User: Which surface of the target, an IDEAL domain-containing protein from a Bacillota bacterium, does this minibinder cover?

Target: MTKKTVSIWAKKNFIYWFLENYRFANDIPAYILQELAQTEELLSRLKLVVNGACLRPLIVIATDGIGLPPLLYLGRDQNQTEPQSIIESLYSNEESPIYLTLYFPDRSTSEPYLTVVEETKELNQNQNNHLLIDFELSLWSQGFKREQERAAILKQIDQALAEGKKRQFRRLVKKLKEL

Starting binder: PSYRELLREARQLSFERGPDEIGRRNRGWIREQYPDNPELIAQAEALIDRVLAIFAAAHAAAEQ

In silico complex, binder last:
Amino acid sequence: MTKKTVSIWAKKNFIYWFLENYRFANDIPAYILQELAQTEELLSRLKLVVNGACLRPLIVIATDGIGLPPLLYLGRDQNQTEPQSIIESLYSNEESPIYLTLYFPDRSTSEPYLTVVEETKELNQNQNNHLLIDFELSLWSQGFKREQERAAILKQIDQALAEGKKRQFRRLVKKLKEL
Amino acid sequence: PSYRELLREARQLSFERGPDEIGRRNRGWIREQYPDNPELIAQAEALIDRVLAIFAAAHAAAEQ
Repeated sequence: MTKKTVSIWAKKNFIYWFLENYRFANDIPAYILQELAQTEELLSRLKLVVNGACLRPLIVIATDGIGLPPLLYLGRDQNQTEPQSIIESLYSNEESPIYLTLYFPDRSTSEPYLTVVEETKELNQNQNNHLLIDFELSLWSQGFKREQERAAILKQIDQALAEGKKRQFRRLVKKLKEL
Repeated sequence: PSYRELLREARQLSFERGPDEIGRRNRGWIREQYPDNPELIAQAEALIDRVLAIFAAAHAAAEQ
């Protein structure tokens, strides 16, 4: 019980600070963050975590330029991509924690972030912890980059099929197999 | 084999290969860089599993 009553005020102030200091690849992360910051009930349930991979429901938000998707929502029952559906899912699970993980360039040394996450002590106390944080970001970047390449090839395959380009289809399928 | 079947096979293979290769390469790297630190290796390998599981879950949702 030594942890971690981060006040609603602290979480709200952090979210507005984050929105002012970082940019996203599209408007959806800002929409989600603003809804969280404006809604005291959601803020009271919100838990910012450094590593949320096994926690649900999980909101993962990444800033532009670091090679990660801007938003990923992993629900307990179903994953969501539409912002209105995500917000509705959060409201339907009253009193359950809502986990948020943020990825941005200086996250391992960001004092505003470290003061509002539940894992702050472990991040700052050990050289291995800093290495593991950087390693985790690298894993995310590797996985996302590959999925972007795979999705681009699949989109080109769909286009080749729609246009009847049989040689291009075969070439792209081979490229996908070799990815 | 139909174009649909060829695409299904390639889609499944690329889905399976990517996470497996990322996992194998990064396990090898961490063990090579820090061979005398079994606690760090165990922690890094757990991170590999957790992060790649999120991509697998997101991919399964997109495919269906």

Model: Mainly the helices near its C-terminus. The binder's first helix lies across the target's Arg150, Phe169, Leu176 and Lys177, then reaches Gln142 and Phe135. Its second follows a largely hydrophobic strip from the target's Leu131 to Trp140. All structures here are predicted, and every verdict on binding is computed from them, not measured.

User: With the starting binder as the template, how does the candidate L7G/L47Q fare?

Model: It is predicted to be neutral. In the first helix, Gly7 gives up leucine's packing against the target's Ile157 and only grazes Phe169, which the binder's Leu6 now meets, perhaps compensating. In the second, Gln47 loses the target's Glu136 but hydrogen-bonds to the backbone of Leu132.

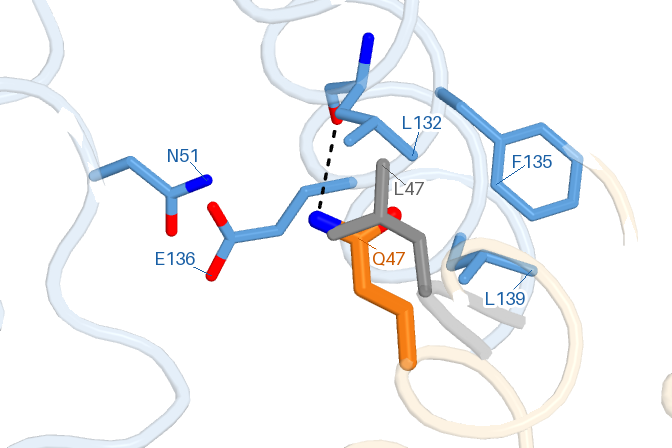
L47Q beside the target's Leu132 and Glu136, with the old side chain gray, the new one orange and target residues blue. Here and below, any dashes link polar atoms that lie close in one sampled model; the discussion ignores those that don't recur across predictions.

User: What about S14E/N26H?

Model: Predicted affinity holds steady. Both replacements, in the first helix, exchange polar contacts. Ser14 hydrogen-bonds with the target's Arg146 and Arg150, whereas negatively charged Glu14 forms salt bridges to them. His26 still rests on the target's Phe135 and Leu139 but hydrogen-bonds to Ser138 instead of Gln142.

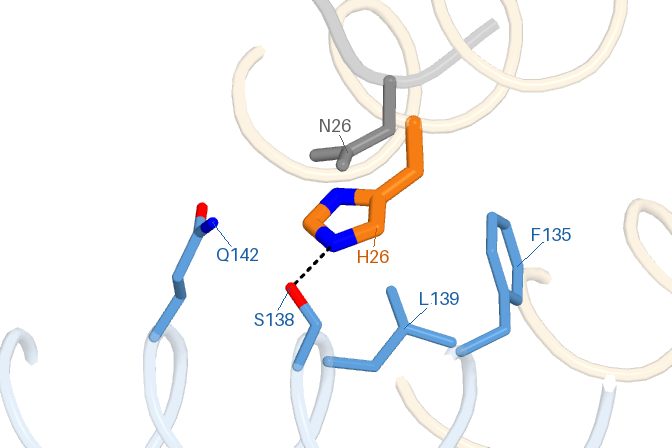
N26H with the target's Phe135, Ser138, Leu139 and Gln142.

User: And A44W/I54W?

Model: The modelled interface deteriorates, and the binder sits differently. Ala44 lies against the target's Phe135; Trp44 instead meets Ile133, Glu136, Leu137 and Trp140. Trp54 has no lasting contact, where isoleucine touches the target's Ala53 and Trp140. The second helix may lack room for such bulk, though neither replacement can be blamed alone.

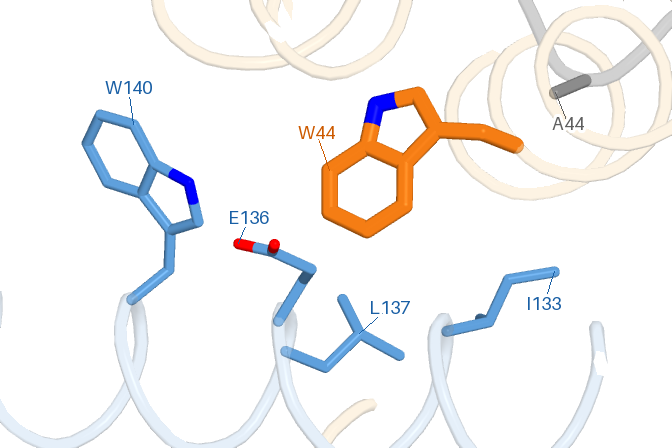
A44W near the target's Ile133, Glu136, Leu137 and Trp140, with the old binder laid onto the new pose.

User: What does L47I/I54S do?

Model: Predicted affinity increases, and this candidate becomes the template. Ile47 keeps leucine's contacts with the target's Leu132 and Glu136, while the smaller Ser54 retains Trp140 and releases Ala53. The binder's Arg50 also leaves Ala53 and gains a salt bridge with Glu136, although it approaches the target's like-charged Arg56. That rearrangement may help, but the two replacements cannot be separated.

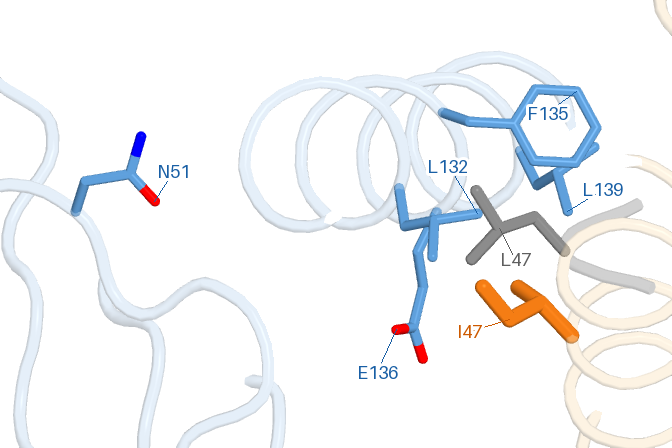
L47I among the target's Leu132, Phe135, Glu136 and Leu139.

User: How does A10L/R11A compare with that template?

Model: The modelled interface is about as good. Leu10, like alanine, touches the target's Leu176 and Lys177. Ala11 preserves arginine's backbone hydrogen bond with the target's Arg150 and its packing against Leu154, suggesting that the long charged side chain is dispensable.

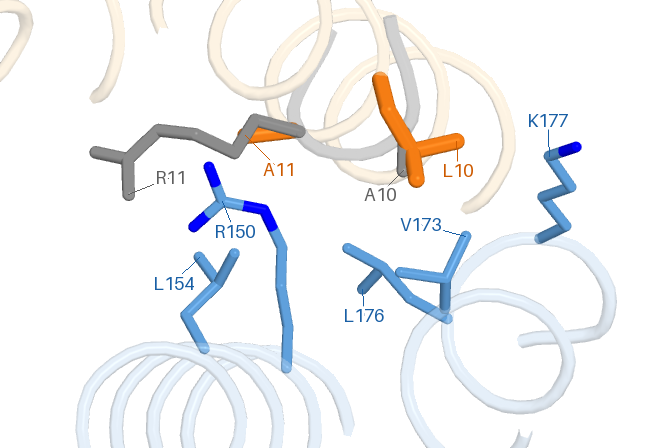
A10L/R11A with the target's Arg150, Leu154, Leu176 and Lys177.

User: What happens with A10T/L13I?

Model: The pair is predicted to be neutral. Thr10 adds the target's Val173 to alanine's contacts, while Ile13 loses leucine's hold on Lys177. These small shifts along the first helix may offset each other.

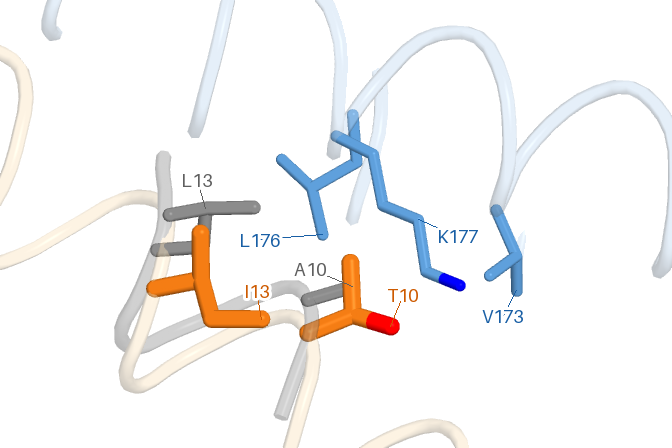
A10T/L13I beside the target's Val173, Leu176 and Lys177.

User: And Y3F/I48V?

Model: Predicted affinity barely moves. Near the binder's N-terminus, Phe3 meets the target's Leu161, Lys166 and Phe169 just as tyrosine does, so the hydroxyl seems unnecessary. In the second helix, Val48 is shorter than isoleucine yet still reaches the target's Phe135 and Leu139.

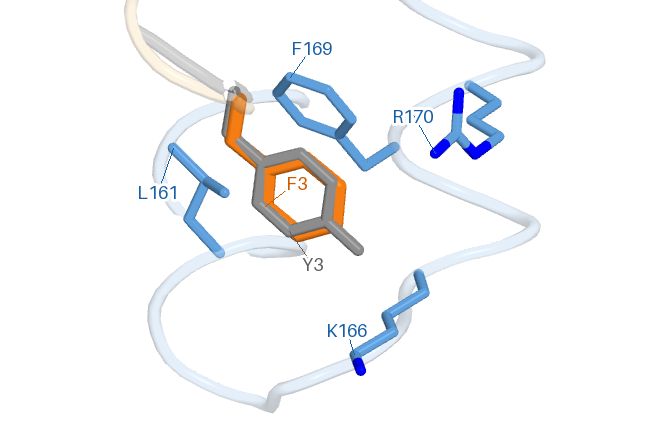
Y3F with the target's Leu161, Lys166 and Phe169.

User: What comes of L13I/L40A?

Model: No real change in affinity is predicted. This time Ile13 keeps the target's Lys177. At the start of the second helix, Ala40 loses leucine's contact with the target's Leu132. The binder's Tyr34 also leaves Leu131, while its Ile30 gains Phe135, so this edge appears adaptable.

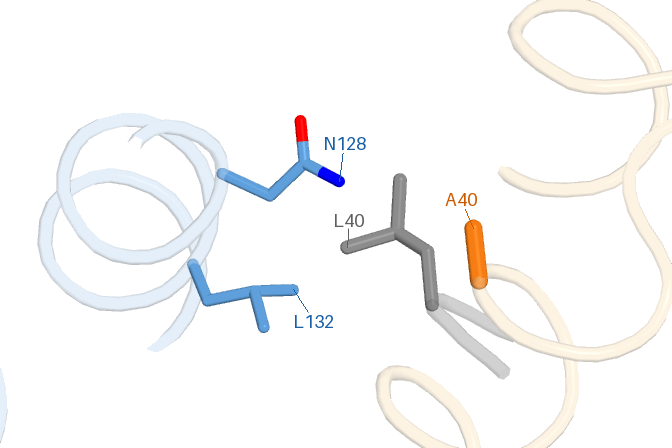
L40A near the target's Asn128 and Leu132.

User: How about R4E/P19R?

Model: This candidate is predicted to be beneficial and becomes the template. Neither position, both in the first helix, makes lasting contact with the target before or after, so contacts do not explain the gain. Removing proline could steady the helix, and glutamate often suits a helix's N-terminal end, but both ideas are conjecture.

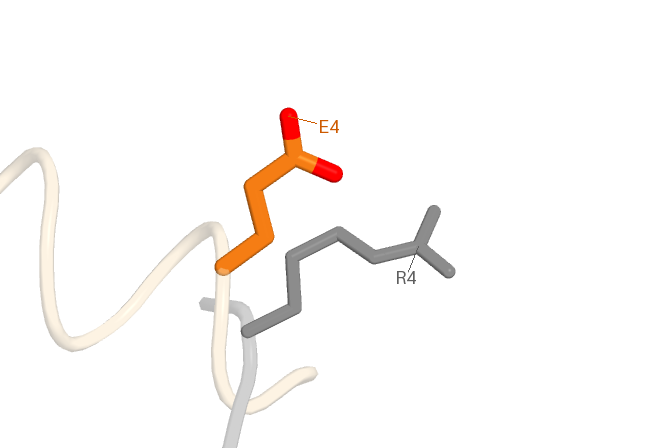
R4E, with no target residue close enough to be drawn.

User: On that template, what does Y3K/L40F give?

Model: The modelled interface stays level. Lys3 retains the target's Phe169 but loses tyrosine's contacts with Leu161 and Lys166. Phe40 covers the target's Asn128, Leu131 and Leu132, as leucine does in this template, so the ring finds no new partner.

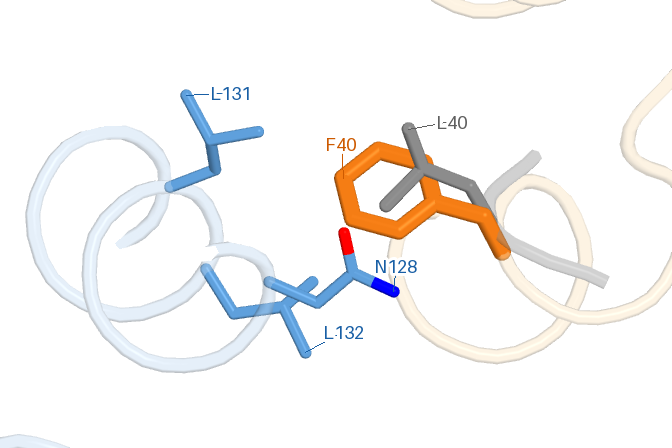
L40F against the target's Asn128, Leu131 and Leu132.

User: And E9Q/F55L?

Model: Together they are predicted to be neutral. Uncharged Gln9 loses glutamate's salt bridge with the target's Lys177. In the second helix, Leu55 keeps the target's Trp140 but, unlike phenylalanine, misses Gly143. The binder's Ser14 shifts a hydrogen bond from Arg150 to the backbone of Leu176, so the region seems able to adjust.

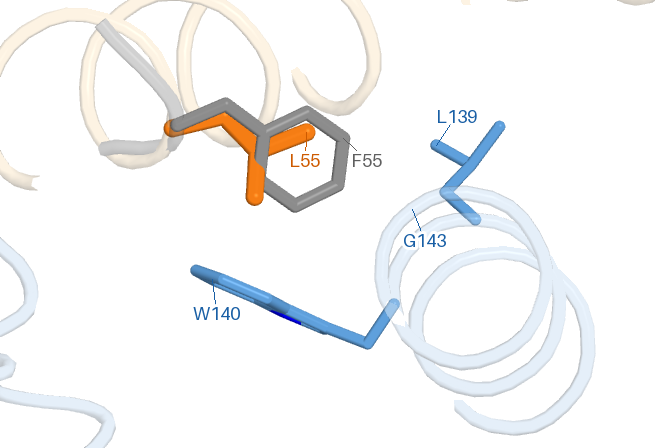
F55L with the target's Leu139, Trp140 and Gly143.

User: What is the outcome for S14D/S54E?

Model: Predicted affinity decreases. Asp14 swaps serine's hydrogen bonds for salt bridges with the target's Arg146 and Arg150, and the binder's Arg11 loses its backbone bond with Arg150. Glu54 still touches the target's Trp140 and Asn79, but lacks the hydrogen bond Ser54 makes to Asn79 in this template. Since Glu14 is tolerated with similar salt bridges, the cost may lie in aspartate's shorter reach and poor helix propensity, or at position 54.

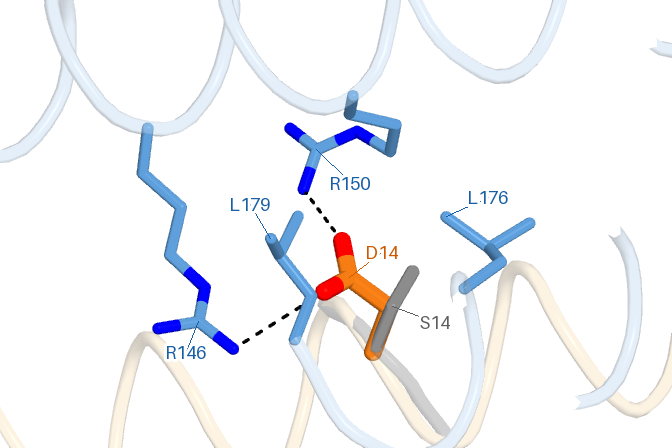
S14D beside the target's Arg146, Arg150, Leu176 and Leu179.

User: How does E9D/R11H do?

Model: It leaves predicted affinity about the same. Asp9, shorter than glutamate, no longer holds the target's Lys177. His11 keeps the target's Leu154 but loses the backbone bond with Arg150. The binder's Ser14 trades its bonds with the target's arginines for one to Leu176's backbone, again suggesting an adaptable polar network.

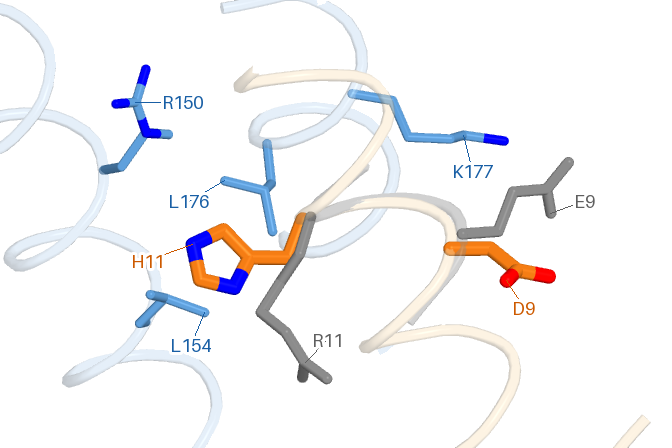
R11H/E9D with the target's Arg150, Leu154, Leu176 and Lys177.

User: And Y3F/E9D?

Model: The predicted effect is neutral. Phe3 reproduces tyrosine's packing against the target's Leu161, Lys166 and Phe169, and Asp9 again lets go of Lys177. That salt bridge appears to contribute little.

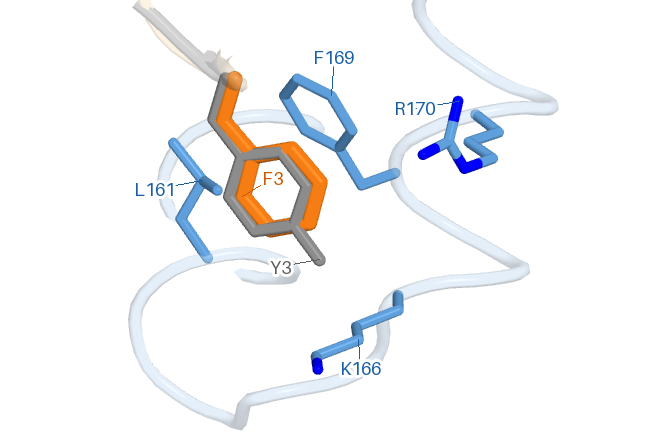
Y3F next to the target's Leu161, Lys166 and Phe169.

User: What about R11W/N26F?

Model: This candidate is predicted to be deleterious. Trp11 keeps arginine's contacts and adds packing against the target's Arg150 and Leu176. Phe26 spreads over the target's Phe135, Ser138, Leu139 and Gln142 but cannot make asparagine's hydrogen bond to Gln142. The tolerated His26 finds another hydrogen-bond partner, so losing polarity here may be costly, though tryptophan's bulk could equally be responsible.

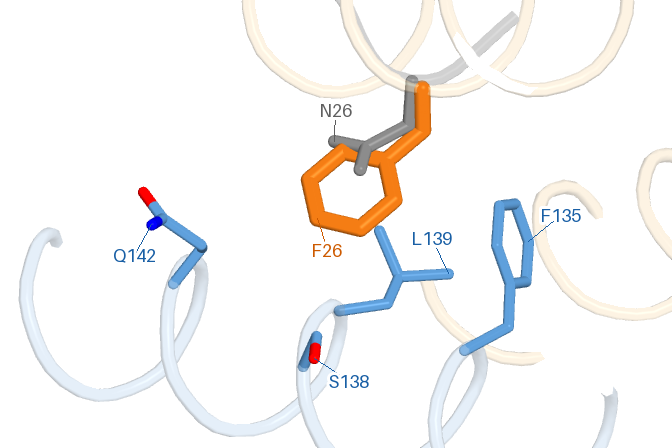
N26F among the target's Phe135, Ser138, Leu139 and Gln142.

User: Which design is best overall?

Model: The template carrying R4E/P19R/L47I/I54S. Its modelled interface is far better than the starting one and is predicted with confidence.

Final binder: PSYEELLREARQLSFERGRDEIGRRNRGWIREQYPDNPELIAQAEAIIDRVLASFAAAHAAAEQ

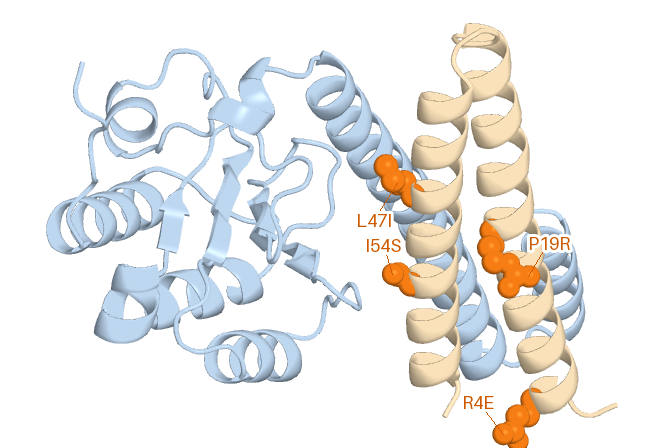
The whole final complex, with the target pale blue, the binder pale orange and side chains that differ from the start as orange spheres.

User: What does this target want from a binder?

Model: The predictions favor a hydrophobic face, formed by the binder's Trp29, Ala44, Ile47, Ile48, Val51 and Phe55, over the target's Leu132, Phe135, Leu139 and Trp140. Modest changes at 47, 48 and 55 are tolerated. Further along, the binder's Tyr3, Leu7 and Ala10 cover the target's Phe169, Ile157 and Leu176, with considerable latitude in side chain.

Among polar binder positions, the predictions favor serine or glutamate at 14 facing the target's arginines, a hydrogen-bonding residue at 26 near Gln142, and a small serine at 54 beside Asn79 and Trp140. Glu4 and Arg19 are worth keeping despite lying outside the interface. The replacements to avoid, each judged only as a pair, are tryptophans at 44 and 54, aspartate at 14 with glutamate at 54, and large aromatics at 11 and 26.